Target, molybdopterin synthase catalytic subunit 1: MSRMAQTHEHPGEQPSPDPIRLLGIRDTPLSVDEVFAAVGDSAAGGTALFVGTVRDHDGGADVARLGYSSHPTAEAELRRVAEKVAADFPVRALAAVHRVGDLEIGDLAVVVAVSCPHRAEAFAASRRLIDDLKSEVPIWKHQTFHDGTQEWVGA

Starting minibinder, 89 residues: MISSKEFKEDLKKSLIGQTIYAKYKGQIVKLKFDKKFKIEKIMFKKVEDKIAGKAKIFIRKEGNKTYYVDLHFLVDNGEFKFEEAELKE

A model of the two together, with the target as the first chain:
């Protein structure tokens, strides 16, 4: 009876023994199917997927191409960010891949997924993952204009 | 918080007199940084107790060619470590 005063947690759940299933900084096209498959978990009732794509007017009308580059430490920092999200949320499985190199309009720049027991946690964890990836992982976007000049976004 | 201008000046001071190996057209070349180079662009992120960054550095102009270096660096305990470099035209 005194158990009614306890903080409510998701009953019947066990900690995920290996919640980080896939991390990568890739110079090849990303796969939504690969990322979604990586976070499959029988104890997860909610999966949130985020796909970032290259837009046709990201940064202005004269942009010919977009690109991303990563610092040599970026994979280690991506792992650290993922580990923090897995520690702060009831993550069953987590995956995150980011594209580098030159991209065309419509290309996938980033794909992440988080599976949790329920949808609310999955949304919250996936949002945190994207936000922390953007702010804490040293990956930078650049624009190449039709005249061949290049601008580092956020410099 | 350090400004981009101040960080450029700190990077320049740490590079003066340094020799760095850079990739150029599939080969490795030695670059000695005298005081005539200029840091054109810099980006960096504070990551825990370190700073990860990159810079575009003007080296020299030869006729119609302008040479730049793309440099990755890390700042750890206030010291610059130079990671990867590429010389470009």
């Amino acid at each position: 009876m005194s158990r009614m005063a306890q903080t409510h947690e998701h009953p019947g759940e066990q900690p995920s023994p290996d919640p980080i299933r896939l991390l990568g900084i890739r110079d090849t096209p990303l796969s939504v199917d690969e990322v979604f498959a990586a976070v499959g978990d029988s104890a997860a009732g909610g999966t949130a997927l985020f796909v970032g794509t290259v837009r046709d007017h990201d940064g202005g009308a004269d942009v010919a191409r977009l690109g991303y580059s990563s610092h040599p430490t970026a994979e280690a920092e991506l792992r650290r960010v993922a580990e923090k999200v897995a520690a702060d949320f009831p993550v069953r499985a987590l995956a995150a891949v980011h594209r580098v190199g030159d991209l065309e309009i419509g290309d996938l720049a980033v794909v992440v997924a988080v599976s949790c027991p329920h949808r609310a946690e999955a949304f919250a964890a996936s949002r945190r993952l994207i936000d922390d990836l953007k702010s804490e992982v040293p990956i930078w976007k650049h624009q190449t204009f039709h005249d061949g000049t290049q601008e580092w976004v956020g410099a | 918080m350090i400004s981009s201008k101040e960080f450029k000046e700190d990077l320049k001071k740490s590079l003066i007199g340094q020799t760095i190996y850079a990739k150029y057209k599939g080969q490795i070349v030695k670059l000695k940084f005298d005081k005539k180079f200029k840091i054109e662009k810099i980006m960096f992120k504070k990551v825990e107790d370190k700073i990860a960054g990159k810079a575009k550095i003007f080296i020299r102009k030869e006729g119609n060619k302008t040479y730049y270096v793309d440099l990755h660096f890390l700042v750890d305990n206030g010291e610059f470590k130079f990671e990867e470099a590429e010389l470009k035209e």

The binder laid several strands against a target surface that included the aromatic pair W140 and W152, a loop carrying H71 and P72, the backbone from K134 to P138, and the helical residues E77 and R80. All structures and changes in binding described here were computed, and none was checked by experiment. Each variant was built on the best design so far, called the reference, and compared with it.

## Variant 1: M43E and L74I

Binder M43, in strand 3, lay against target W140, W152, G154 and A155, while L74, in strand 5, touched target H71. For this variant, the interface was predicted to bind far worse, and the starting design remained the reference. No reliable pose emerged. A carboxylate is costly to bury against tryptophans, so M43E is a plausible cause, though it was not tested alone.

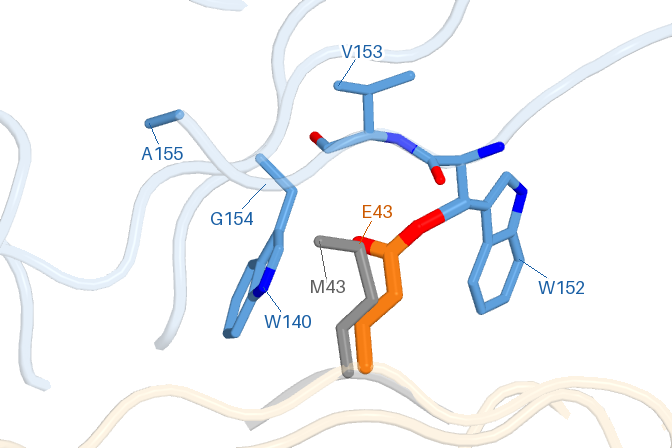
M43E near target W140, W152 and G154, with the old side chain gray, the new one orange and target residues blue. Throughout, dashed lines are the polar contacts of just the one model drawn; the text follows the consensus of the predictions, so the two can differ.

## Variant 2: E48W and A52N

Binder E48, in a loop, formed a salt bridge with target R80, and A52, in strand 4, sat against target H71 and P138. The substitutions likely made a much looser binder and were dropped. The complex could not be modelled with confidence. Tryptophan may have been a poor partner for R80, or asparagine too polar beside the proline.

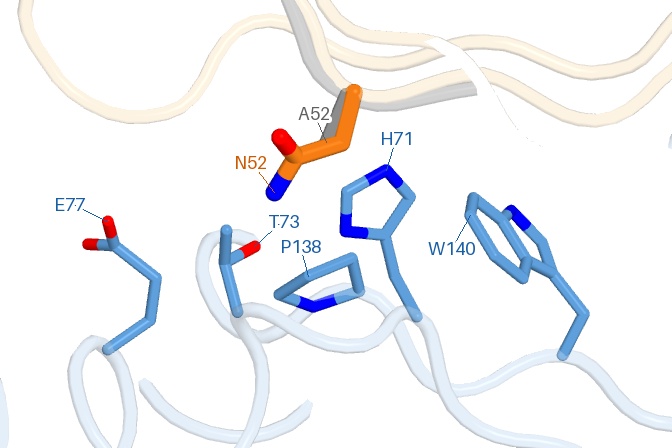
A52N laid onto the earlier design's pose, near target H71, P138 and W140.

## Variant 3: V29L and K41E

Binder V29, in strand 2, had no consistent target contact. K41, in strand 3, hydrogen-bonded to the backbone of target Q150 and leaned on W152. Grafting the pair onto the reference greatly loosened its predicted grip, so neither was kept. The pose was uncertain, but glutamate cannot donate lysine's hydrogen bond and might be repelled by target E151.

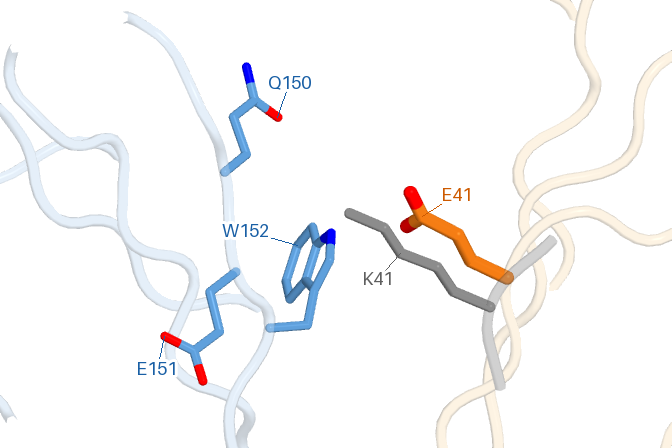
K41E beside target Q150, E151 and W152.

## Variant 4: V47N and K54D

Binder V47, in strand 3, touched target E77. K54, in strand 4, hydrogen-bonded to target S69 and stretched across W140 and W152. The computed interface was far weaker, and the reference stood. No dependable pose was found. Aspartate probably put charge where lysine's hydrocarbon stem had covered the rings, and both new residues are poor strand formers.

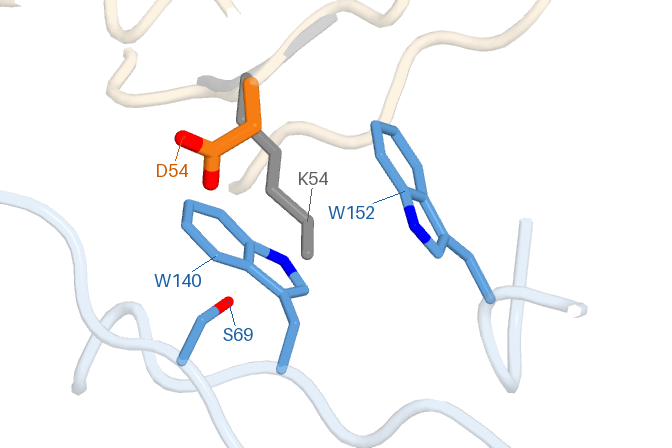
K54D laid onto the earlier design's pose, near target S69, W140 and W152.

## Variant 5: F44W and K54L

Binder F44, in strand 3, only grazed target W140, whereas K54 contacted S69 and both tryptophans. These substitutions were predicted to make a tighter binder, which became the reference.

L54 gave up the hydrogen bond to S69 but still covered W140 and W152, and W44 remained peripheral. Elsewhere, binder K41 gained a hydrogen bond to the W152 backbone, while E48 lost its salt bridge and lay near the like-charged target E77. Leucine probably suited the aromatic patch by covering it without bringing a charge, although F44W may have contributed.

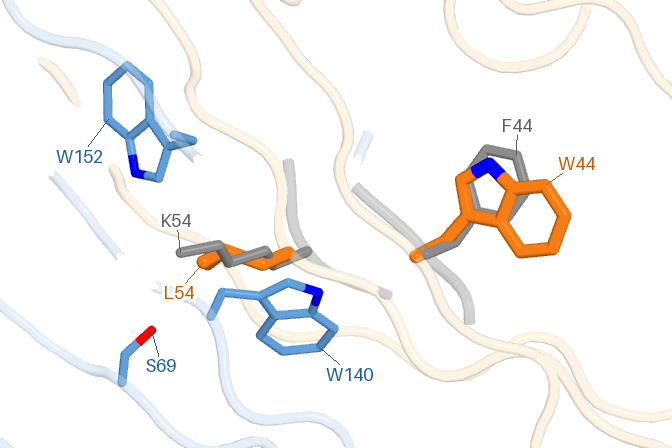
K54L and F44W with target S69, W140 and W152.

## Variant 6: K41D, M43K and H72V

Binder K41 and M43 both rested on target W152, with M43 also reaching W140 and V153. H72, in strand 5, hydrogen-bonded to the backbone of target S70 and contacted H71 and P72. Together the substitutions sharply loosened the modelled grip and were discarded. With no trustworthy pose, the cause was unclear: new charges beside the tryptophans or reduced coverage of the loop could each have hurt.

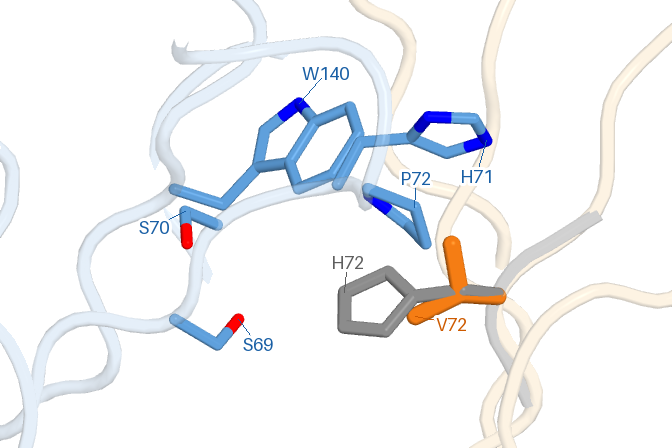
H72V laid onto the earlier design's pose, near target S70, H71 and P72.

## Variant 7: K41N, M43S, W44I and V47F

All four positions lay in binder strand 3, with K41 on target W152, M43 on both tryptophans, W44 at the edge of W140 and V47 on E77. This interface was predicted to bind far worse, and the reference was retained. No convincing pose formed. Serine would leave much of the aromatic patch uncovered, one possible explanation among several.

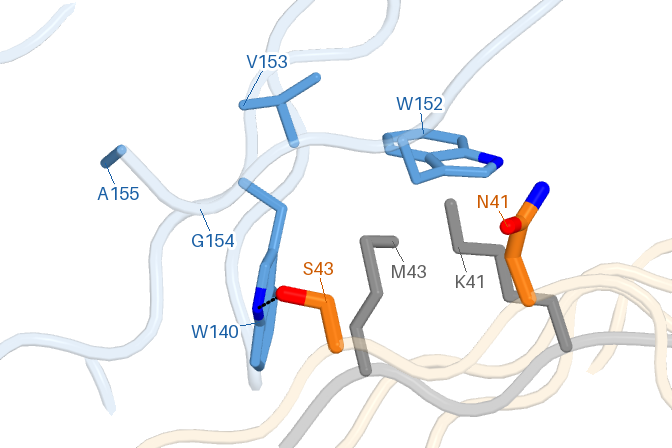
M43S and K41N near target W140, W152 and V153.

## Variant 8: K41I, K45W and G53M

Binder K45, in strand 3, hydrogen-bonded to the backbone of target K134 and V137. K41 bonded to the W152 backbone, and G53, in strand 4, brushed target H71 and W140. The result was likely a much looser binder, and it was set aside. Its placement was unreliable. Removing both lysines took away amines well suited to backbone carbonyls, and the added bulk may have crowded the interface.

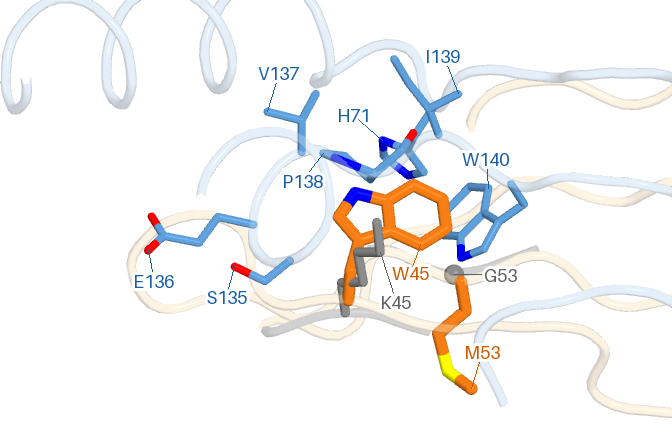
K45W and G53M laid onto the earlier design's pose, near target H71, V137, P138 and W140.

## Variant 9: A52V and D70L

Binder A52 contacted target H71 and P138, and D70, in strand 5, made only glancing contact with W152. Adding these substitutions greatly weakened the predicted grip, leaving the reference unchanged. No confident model of the complex resulted, and the earlier contacts did not explain why.

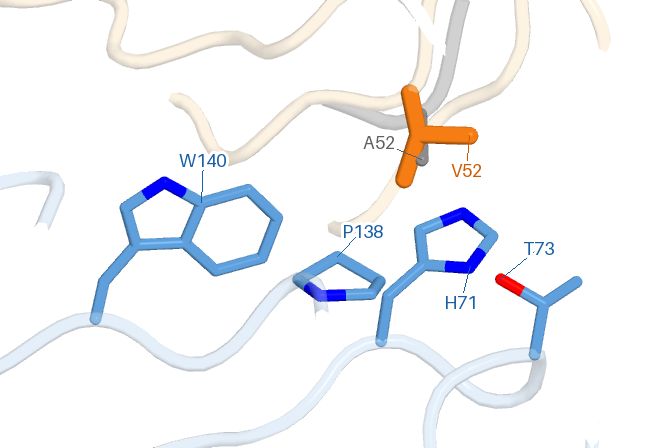
A52V near target H71, T73, P138 and W140.

## Variant 10: V47I and H72Y

Binder V47 touched target E77, and H72 lay along S70, H71 and P72. For this variant, the interface was predicted to bind better, and both substitutions were carried forward.

I47 kept E77 and also reached P138. Y72 lost the hydrogen bond to S70 but stayed against H71 and P72. Binder E48 regained its salt bridge with R80, while K41 lost its bond to the W152 backbone. A longer aliphatic group and a larger ring may each have fitted the neighboring prolines better.

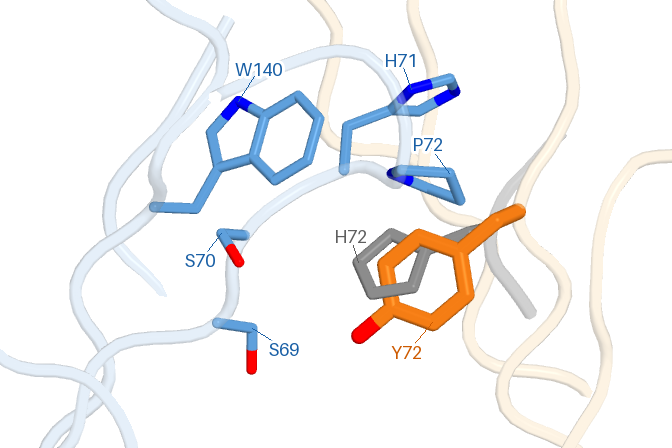
H72Y beside target S70, H71 and P72.

## Variant 11: F7L, E48Q, A52V and D70L

Binder F7, in the helix, and D70 had no stable target contacts in this reference. E48 paired with target R80, and A52 touched H71 and P138. The four substitutions likely made a tighter binder, which took over as the reference.

Q48 hydrogen-bonded to R80, V52 kept alanine's partners, and L70 settled on W152. L7 stayed off the interface. Binder K56 gained a hydrogen bond to the backbone of target Q150. Neutral glutamine may have engaged R80 without being repelled by E77, while leucine extended the nonpolar cover. A52V and D70L had fared badly in variant 9, so their effect apparently depended on the accompanying residues.

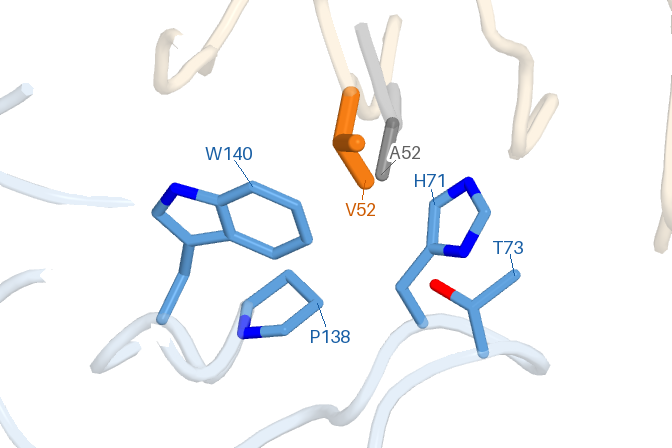
A52V with target H71, T73, P138 and W140.

## Variant 12: L54V and L74W

Binder L54 covered target W140 and W152, while L74 skimmed H71 and T73. Grafting in these substitutions loosened the computed grip, and they were rejected. V54 still touched both tryptophans, but W74 found no lasting partner. The shorter valine may have filled the aromatic patch less completely.

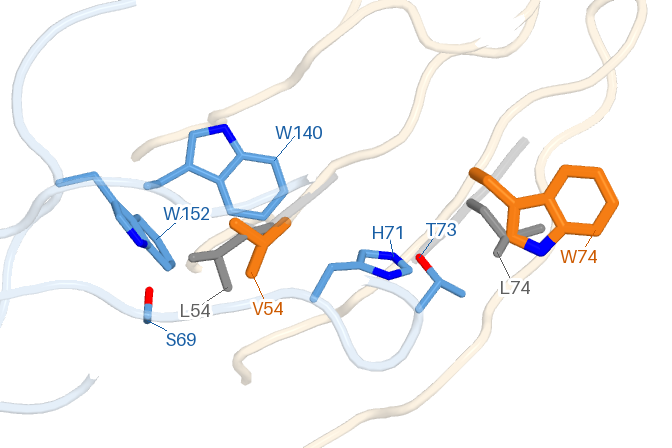
L54V and L74W near target H71, T73, W140 and W152.

## Variant 13: K56W and L74F

Binder K56, in strand 4, bonded to the backbone of target Q150 and formed a salt bridge with E151. L74 remained marginal. The interface was predicted to bind far worse, so the reference stayed. No pose was well supported. Tryptophan could not supply the positive charge that had matched E151, which may account for the loss.

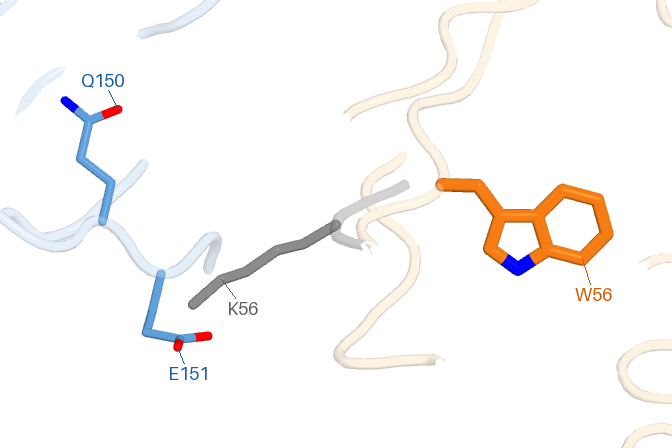
K56W laid onto the earlier design's pose, beside target Q150 and E151.

## Variant 14: I47V, F73A, L74I and E83N

Binder I47 contacted target E136 and P138. F73 made a backbone hydrogen bond to target H71, which L74 grazed and E83, in strand 6, touched. This combination likely gave a looser binder and was not kept.

V47 drew back to E77. A73 preserved the backbone bond, I74 touched H71, and N83 hydrogen-bonded to it. These new contacts perhaps failed to offset the shorter reach at 47, or removing phenylalanine may have unsettled the binder's fold.

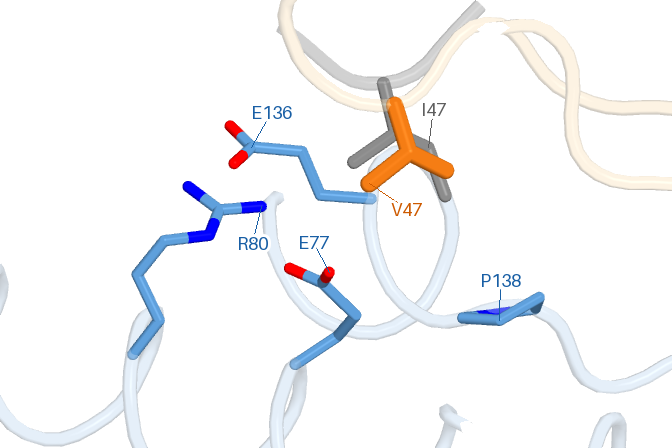
I47V among target E77, R80, E136 and P138.

## Variant 15: Q48G and E84F

Binder Q48 hydrogen-bonded to target R80, and E84, in strand 6, rested on P72. The substitutions weakened the predicted grip and were abandoned. G48 lost touch with the target, and F84 only brushed P72. Both positions thus gave up contact, and glycine may also have made the loop more flexible.

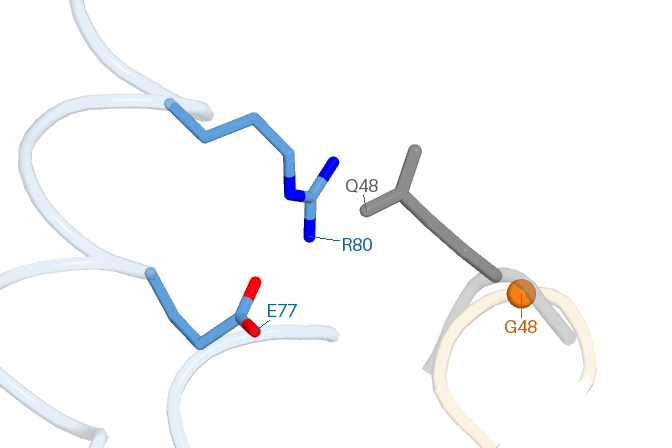
Q48G near target E77 and R80.

## Variant 16: K45L, L54V, Y68L and K88R

Binder K45 bonded to the backbone of target K134 and V137, and L54 covered the tryptophans. Y68, in strand 5, and K88, in strand 6, barely reached target Q150. The modelled interface bound far worse, and the reference held. The pose was unresolved. Since L54V had retained a pose in variant 12, losing the hydrogen bonds of K45 was a plausible additional cause.

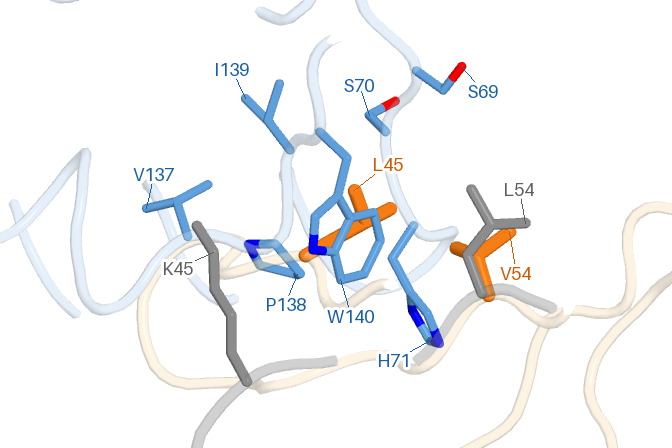
K45L and L54V laid onto the earlier design's pose, near target V137, P138 and W140.

## Variant 17: W44D and E84W

Binder W44 lightly touched target W140 and A155, and E84 lay on P72. The pair likely made a looser binder and was dropped. D44 still grazed W140 and W84 still met P72, so the contacts explained little. Aspartate may have destabilized strand 3, and the large ring at 84 found no extra partner.

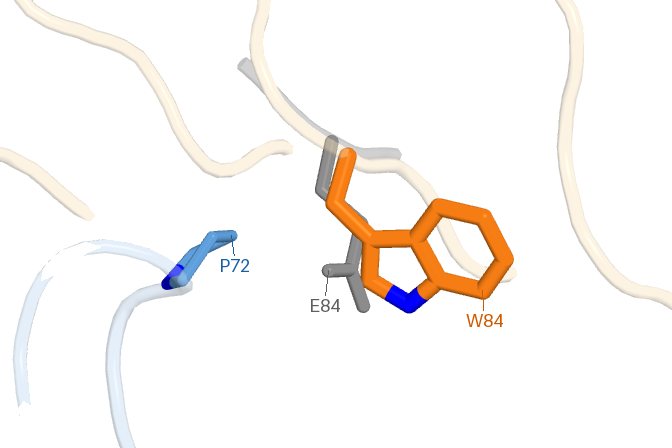
E84W beside target P72.

## Variant 18: L70I, E84R and K88R

Binder L70 contacted target W152, E84 contacted P72, and K88 just reached Q150. Grafting these onto the reference improved its predicted grip, and all three were kept.

I70 and R84 retained their partners, while R88 formed a hydrogen bond to Q150. Binder K45 also came to rest on W140. Arginine's reach may have helped at 88, and isoleucine suits a strand, but the contributions could not be separated.

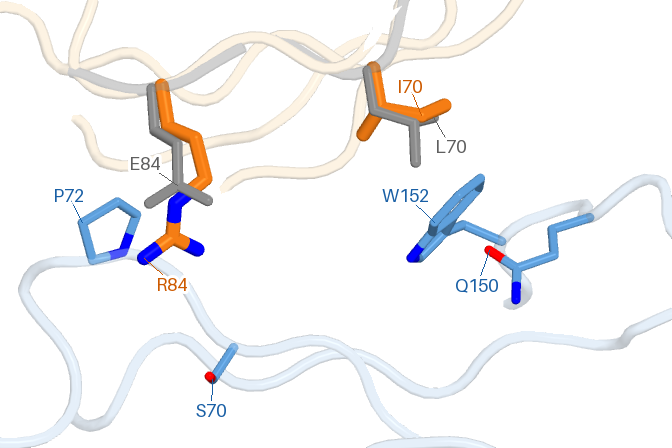
E84R and L70I with target S70, P72, Q150 and W152.

## What the predictions favor

Variant 18 was the best design overall, with a confidently modelled interface and far better predicted binding than the start. It carried F7L, F44W, V47I, E48Q, A52V, K54L, D70I, H72Y, E84R and K88R.

Final sequence: MISSKELKEDLKKSLIGQTIYAKYKGQIVKLKFDKKFKIEKIMWKKIQDKIVGLAKIFIRKEGNKTYYVILYFLVDNGEFKFERAELRE

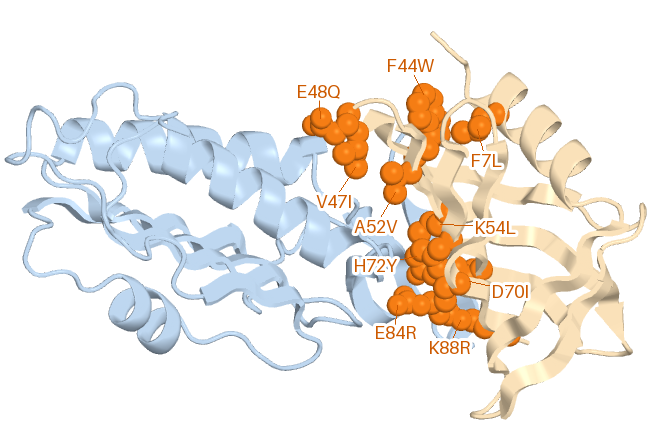
The whole final complex, with the target pale blue, the binder pale orange and side chains that differ from the start as orange spheres.

Because substitutions always came in groups, preferences at single positions remain inferences. The predictions favored nonpolar cover for target W140 and W152, supplied by binder M43, L54 and I70. Binder I47 and V52 suited target P138, and the aromatic Y72 suited the H71–P72 loop, where the backbone of binder F73 also made a hydrogen bond.

Around these, the models favored long hydrogen-bond donors: binder K45 for the target backbone at K134, V137 and I139, K56 for Q150 and E151, R88 for Q150, and neutral Q48 for R80.

The predictions argued against charged or small polar residues at binder 43, aspartate or valine in place of L54, glycine at 48, and hydrophobic replacements for K45 or K56. Every variant that replaced K41 also fared badly, although it made no steady contact in the final model, and none with a new aromatic ring at 74 or 84 was predicted to bind better.